Substitutions in a minibinder against a Legionellaceae response regulator

The binder covers a largely helical surface of a Legionellaceae two-component response regulator, where aromatic and aliphatic side chains lie beside charged residues and adjoining loops.

Target sequence: MTLEKKSPYILLVDDNNEVREALIWALEYAGYVTVGVKNGQEALNFLEKNPLPAVIFLDLMMPVLDGMEFREKKKLSLRIKNITTIITSAKTNLEKMEKMPHEIFLSKPFDLNDLLRILTNYIDQNQIEWTDCIAIQE

Starting binder, with two helices and 70 residues: MSRRERYRKFKRALRRKLEKLIRKLKRSIKELERADREYGPKDPELSRRLKYRIAKLKLALRILKQVKPD

Computed backbone of the complex, before any changes:
């Protein structure tokens, strides 16, 4: 088991630039530091080069490495397998899937309060320094 | 600057970005809906992909509206 500590940020994986930007905005407005990547392969590359996030937010449909392939590779990695991962998809698709350890299903459509309620269990929004958030974003 | 003052300044900066994001989302939705009307009947696979992207953009817009009204 790795001893690497998780840092208090969200890794957001979504293939649509405008959706990714909007979600980052909403999460940052709520007090969470968020980093966005466009697909599963970039998520894996980011995780190899950076401190571990407290939470991964994963959209299951992506053009290069879909969310299912990311899930399988994460499961096989001792370093990242235990990172809490919020998986979003249509309710009917989620109902057909086997949930893996450390996964949380969030069906579309969801509202911001549903997402925030989940996040409070895994990352404390009150611990994020506002000065650090301004410096990162500006 | 106090922590409270830094927080207020950060929130103002985020609010300025909000209107830009909303305009970008609305513009993208309009453009994709126009493309679906014009090219979608001729290419059902394209239409399916366009509708999927439109739905995701509308979700993002709804999320942003949930923050803005309060």

Every structure and effect described here comes from comparing computed models of the interface, not from measurement. Each variant is made from, and compared with, the best design so far, called the reference.

When leucine 18 is changed to aspartate, predicted affinity falls. Leu18, in the binder's first helix, rests against target Trp25, and the variant cannot be placed reliably on the target. A charged carboxylate is probably a poor partner for the indole ring.

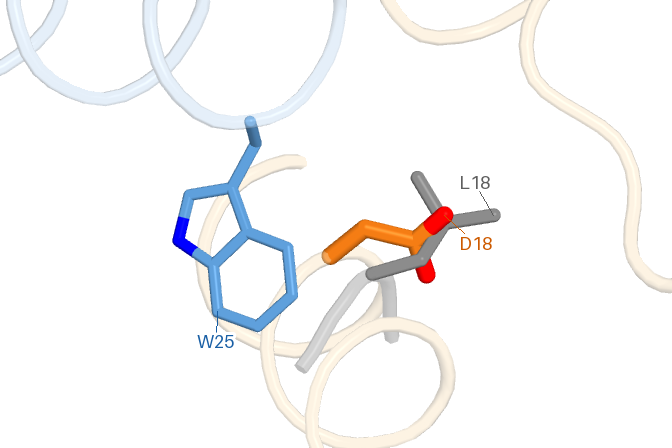
Leucine 18 to aspartate beside target Trp25, with the old side chain gray, the new one orange and target residues blue. Throughout, dashed lines are the polar contacts of just the one model drawn; the text follows the consensus of the predictions, so the two can differ.

Once leucine 14 is replaced by isoleucine, expected affinity is about the same, and the reference stays. In the first helix, Leu14 touches target Trp25, Glu28 and Tyr29, and its backbone hydrogen bonds to Trp25. Ile14 instead lies against target Trp25, Trp130 and Ile134. Binder Lys11 loses target Tyr29 while binder Arg62 gains a salt bridge to target Asp111, so gains and losses may cancel.

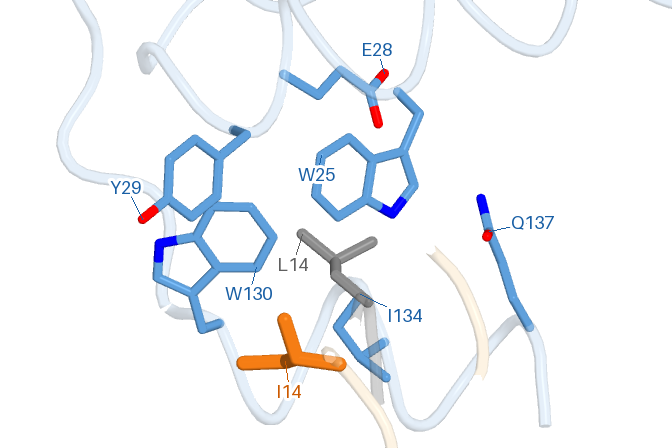
Leucine 14 to isoleucine among target Trp25, Glu28, Tyr29, Trp130 and Ile134.

Our model estimates that leucine 64 to valine diminishes binding. Leu64 reaches from the second helix to target Ala22 and Trp25, whereas the variant has no dependable binding position. The shorter valine may leave this nonpolar space unfilled.

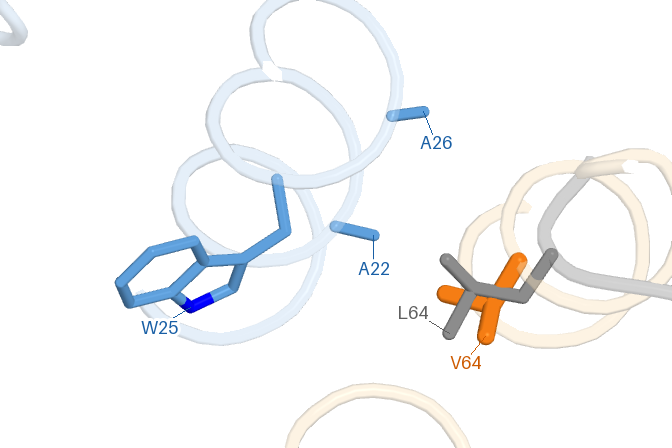
Leucine 64 to valine near target Ala22, Trp25 and Ala26.

Leucine 59 to glutamate makes for a better predicted binder and is carried forward. Leu59, in the second helix, contacts target Lys108 and Phe110. Glu59 gives up the phenylalanine but forms a salt bridge with the lysine, suggesting that negative charge suits this site.

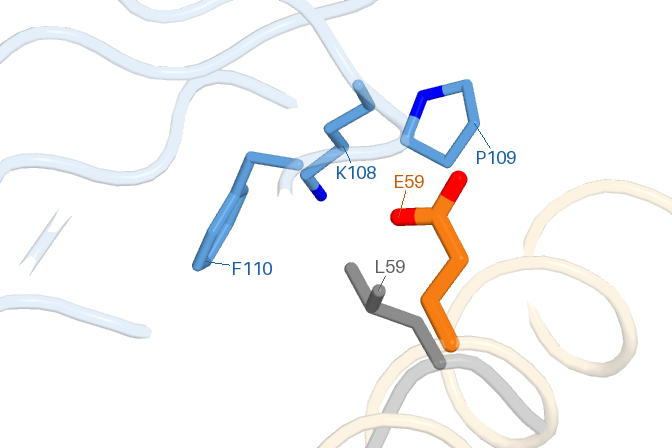
Leucine 59 to glutamate beside target Lys108, Pro109 and Phe110.

The variant combining tyrosine 7 to glutamate, arginine 15 to glycine and glutamine 66 to arginine is predicted to bind far less tightly than the reference. Beforehand, Tyr7 meets target Trp130, Arg15 grazes target Trp25 and Tyr29, and Gln66 hydrogen bonds to the backbone of target Leu112. No convincing complex emerges afterward. Glycine may destabilize the first helix, but the three effects cannot be separated.

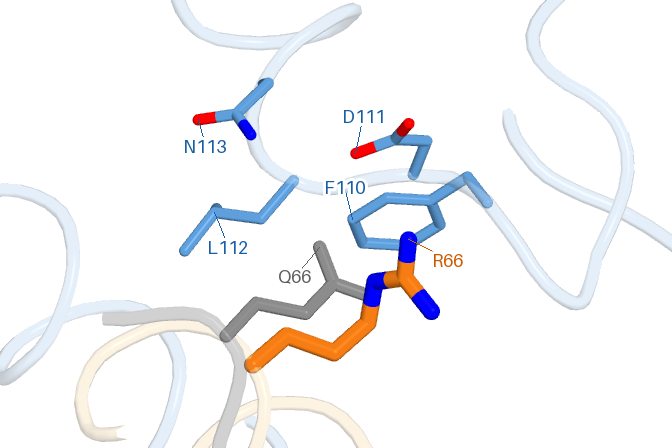
Glutamine 66 to arginine near target Asp111, Leu112 and Asn113.

When lysine 11 to glutamine, lysine 17 to glycine and leucine 57 to tyrosine enter the binder together, predicted affinity falls. Gln11 keeps contact with target Tyr29, and Tyr57 adds a hydrogen bond to target Glu18. Gly17 loses the lysine's salt bridge to target Glu138 and most of its contact with target Trp25. These losses may contribute, although no substitution is tested alone.

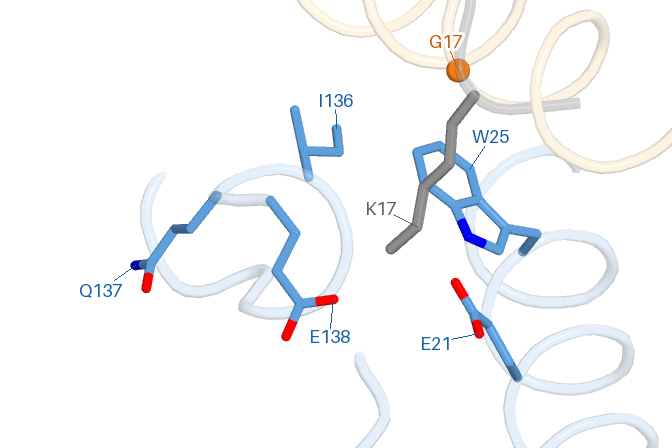
Lysine 17 to glycine near target Trp25 and Glu138.

Once glutamate 59 becomes aspartate, expected affinity is higher, and this variant becomes the reference. The shorter side chain loses the salt bridge and only brushes target Lys108 and Pro109, so its own contacts do not explain the gain. Elsewhere, binder Leu21 picks up target Ala22, and binder Gln66 hydrogen bonds to target Asp111.

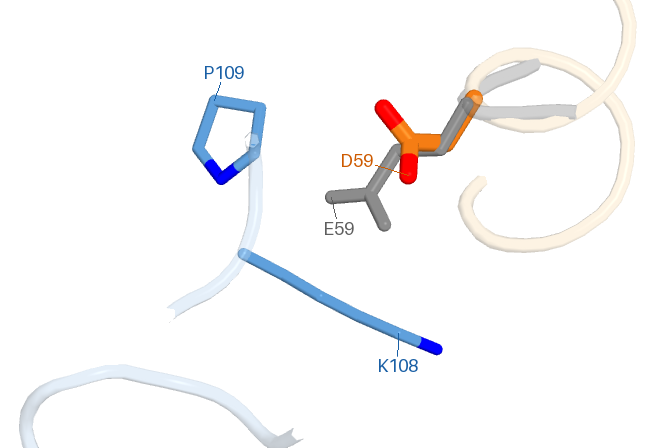
Glutamate 59 to aspartate beside target Lys108 and Pro109.

Our model estimates that leucine 14 to isoleucine, made in this reference, weakens binding. Ile14 retains target Trp25, Glu28 and Tyr29 but lacks the backbone hydrogen bond. No new contacts compensate this time, which may explain why a previously neutral substitution carries a cost.

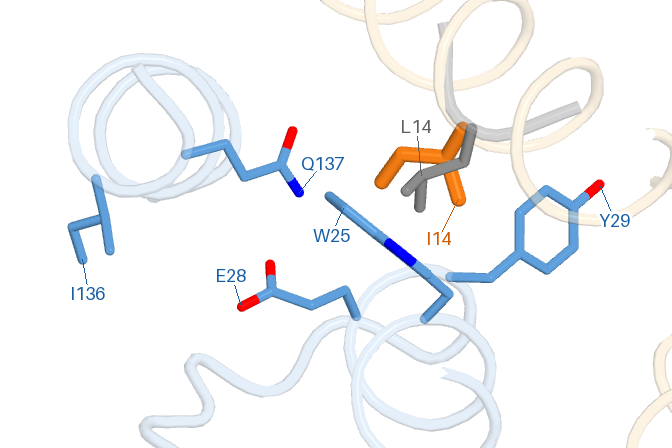
Leucine 14 to isoleucine against target Trp25, Glu28 and Tyr29.

Lysine 11 to isoleucine makes for a worse predicted binder. Lys11 lies against target Tyr29, whereas Ile11 finds no lasting partner, and contacts elsewhere with target Ala22 and Leu112 are lost. The long, flexible lysine probably reaches the ring more easily than a short, branched chain.

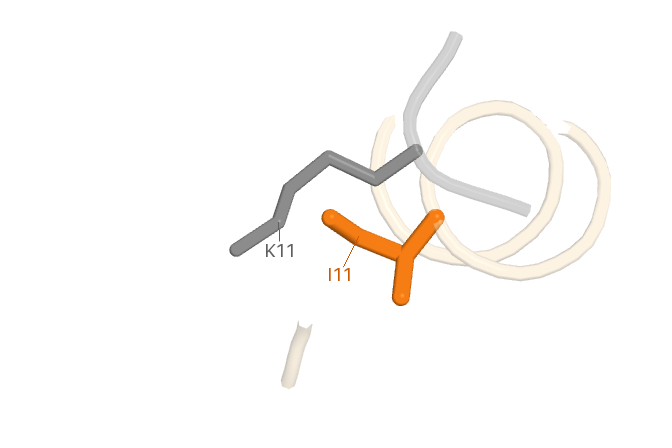
Lysine 11 to isoleucine, with the old binder laid onto the new pose.

The isoleucine 63 to valine variant is predicted to bind less tightly than the reference. In the second helix, Val63 keeps target Phe110 and Leu112 and adds target Leu23, so local contacts offer little explanation. Loss of the hydrogen bond between binder Gln66 and target Asp111 may contribute.

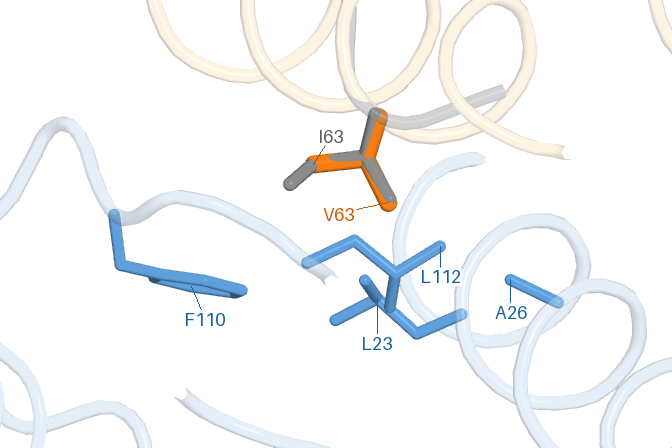
Isoleucine 63 to valine among target Leu23, Phe110 and Leu112.

When isoleucine 63 to valine is combined with valine 67 to methionine and proline 69 to leucine, predicted affinity falls. The binder shifts: position 63 moves from target Phe110 and Leu112 to Val19 and Lys108, position 67 from target Trp25, Ala26 and Tyr29 to Ala22 and Leu23, and position 69 from the edge of target Tyr29 to Leu112. The larger loop residues may encourage this movement, but their effects are not isolated.

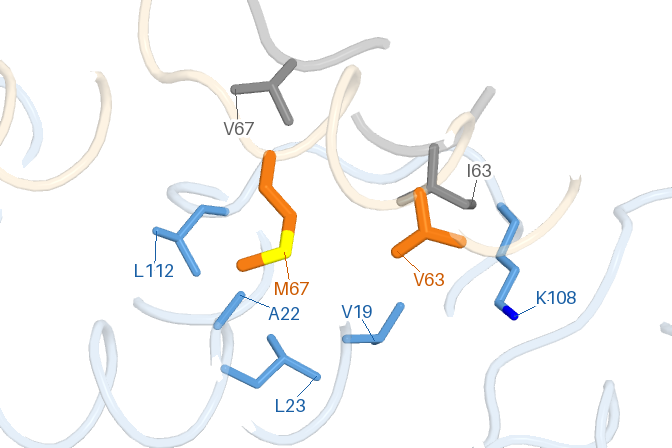
Valine 67 to methionine and isoleucine 63 to valine near target Val19, Ala22, Leu23 and Lys108, with the old binder laid onto the new pose.

Once lysine 17 is replaced by histidine, expected affinity is lower. Lys17 only skims target Trp25 and Ile136 in this reference, while His17 rests on both and hydrogen bonds to target Glu21. These added contacts leave the decline unexplained.

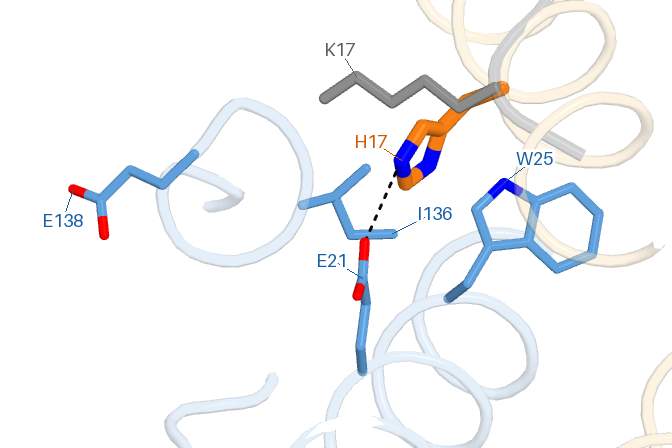
Lysine 17 to histidine near target Glu21, Trp25 and Ile136.

Our model estimates that lysine 17 to asparagine leaves binding about the same, so lysine stays. Asn17 has no persistent target contact, suggesting that the lysine's light touch on target Trp25 and Ile136 contributes little.

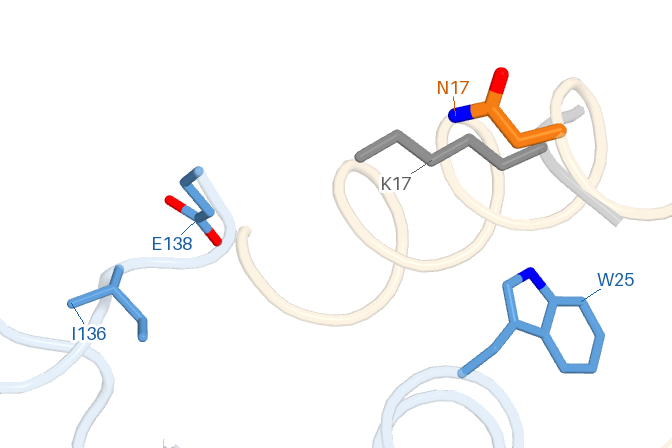
Lysine 17 to asparagine near target Trp25, Ile136 and Glu138.

Together, leucine 21 to isoleucine, leucine 64 to methionine and valine 67 to tryptophan make for a far worse predicted binder. All three original residues contact target Trp25 and its helical neighbors, and the variant has no reliable placement. Crowding by the new tryptophan is plausible, though any of the substitutions could be responsible.

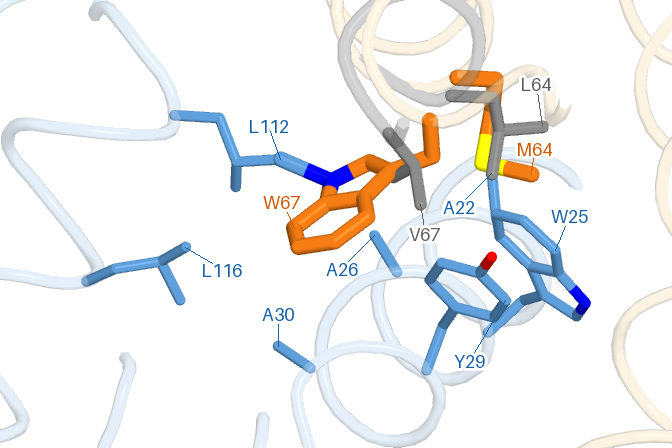
Valine 67 to tryptophan and leucine 64 to methionine near target Ala22, Trp25, Ala26 and Tyr29.

The lysine 11 to alanine variant is predicted to bind less tightly than the reference. Ala11 loses target Tyr29, and binder Leu21 loses target Ala22. The same losses occur with isoleucine, supporting the inference that position 11 needs reach.

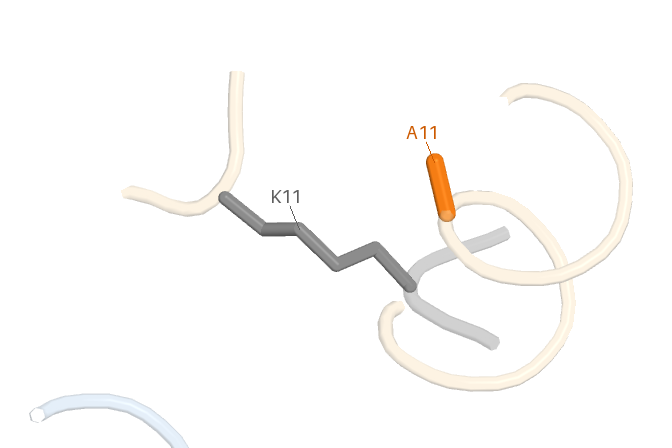
Lysine 11 to alanine, with the old binder laid onto the new pose.

When proline 69 is changed to phenylalanine, predicted affinity rises, and the substitution is kept. Pro69, in the binder's terminal loop, scarcely reaches target Tyr29, whereas Phe69 settles against it, probably making a favorable aromatic pair. Binder Lys11 also gains a hydrogen bond to that tyrosine's backbone.

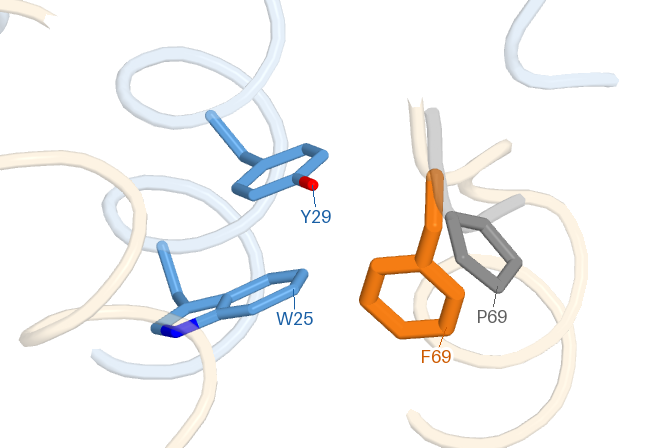
Proline 69 to phenylalanine beside target Trp25 and Tyr29.

Once tyrosine 7 to arginine, leucine 18 to isoleucine and aspartate 59 to glutamate are in the sequence, expected affinity is far higher, and all three are carried forward. Position 7 trades a glancing contact with target Asn126 for packing against target Trp130, and position 18 adds target Tyr29 to Trp25. Position 59, previously just touching target Pro109, meets target Val19 and forms a salt bridge with target Lys108, despite nearing the target's own Asp59. The whole binder shifts, losing hydrogen bonds to target Trp25 and Tyr29 but gaining a salt bridge from binder Arg53 to target Glu18. No single substitution can take the credit.

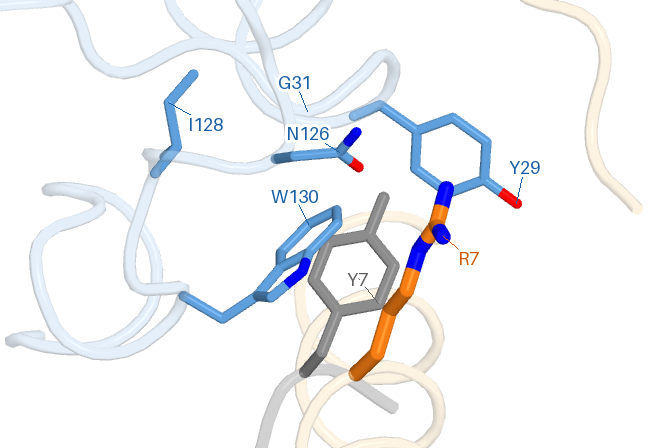
Tyrosine 7 to arginine near target Asn126, Ile128 and Trp130.

Our model estimates that alanine 60 to isoleucine greatly diminishes binding. Both side chains contact target Glu18 and Val19 from the second helix, but the variant loses first-helix contacts with target Glu18, Glu21 and Tyr29. The extra bulk probably props the binder away from the surface.

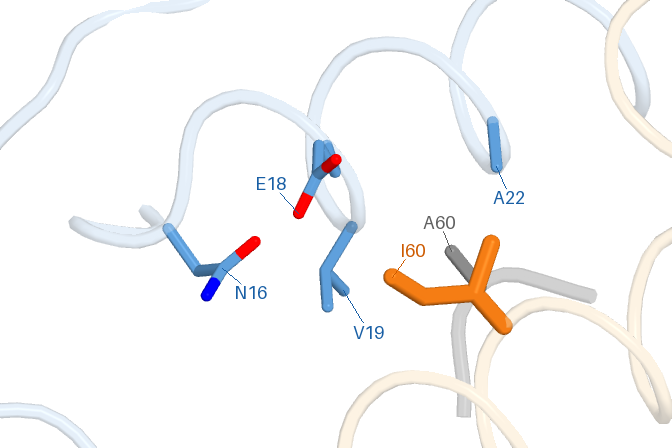
Alanine 60 to isoleucine against target Glu18 and Val19.

Phenylalanine 10 to methionine makes for an essentially unchanged binder in the prediction and is not kept. In the first helix, Phe10 touches target Glu28, Trp130, Cys133, Ala135 and Ile136, while Met10 retains only Trp130. The other contacts may therefore add little.

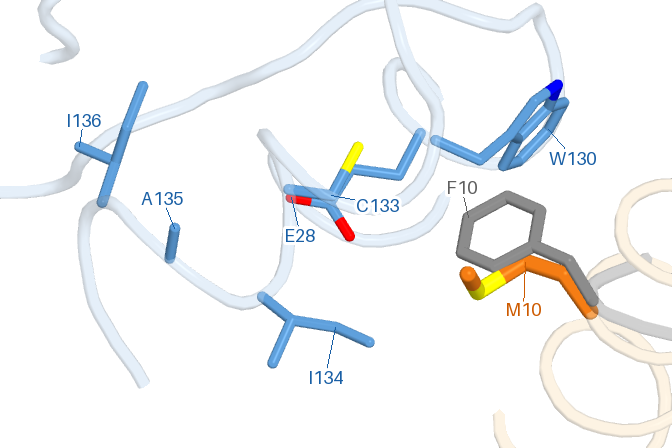
Phenylalanine 10 to methionine among target Glu28, Trp130, Cys133, Ala135 and Ile136.

The best design overall is predicted to bind far better than the start. It carries tyrosine 7 to arginine, leucine 18 to isoleucine, leucine 59 to glutamate and proline 69 to phenylalanine.

Final sequence: MSRRERRRKFKRALRRKIEKLIRKLKRSIKELERADREYGPKDPELSRRLKYRIAKLKEALRILKQVKFD

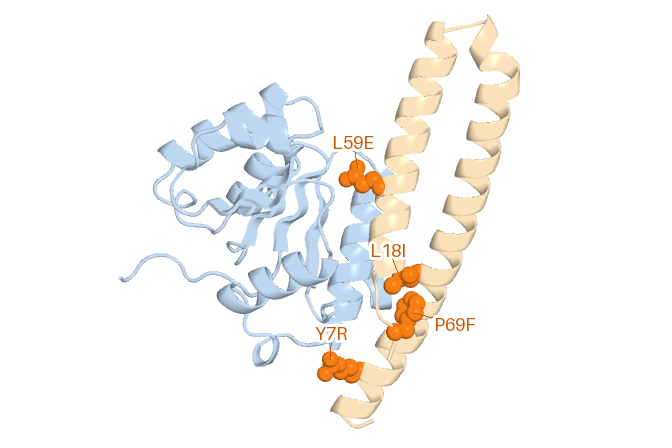
The final complex, with the target pale blue, the binder pale orange and side chains that differ from the start as orange spheres.

The predictions favor a binder that covers target Ala22, Trp25 and Tyr29 with closely fitted nonpolar side chains. Binder Leu14, Ile18, Leu21, Ile63, Leu64 and Val67 form this core, with a long side chain at 11 and an aromatic ring at 69 against target Tyr29. They also favor a small residue at binder position 60 and an acidic one at 59, near target Lys108. Aspartate is preferred there as a single substitution, while glutamate appears in the best design alongside Arg7 and Ile18. Binder position 10 tolerates methionine, and position 17 tolerates asparagine but fares worse with histidine. The models argue against negative charge at binder position 18, shorter side chains at 11, 63 or 64, and added bulk at 60.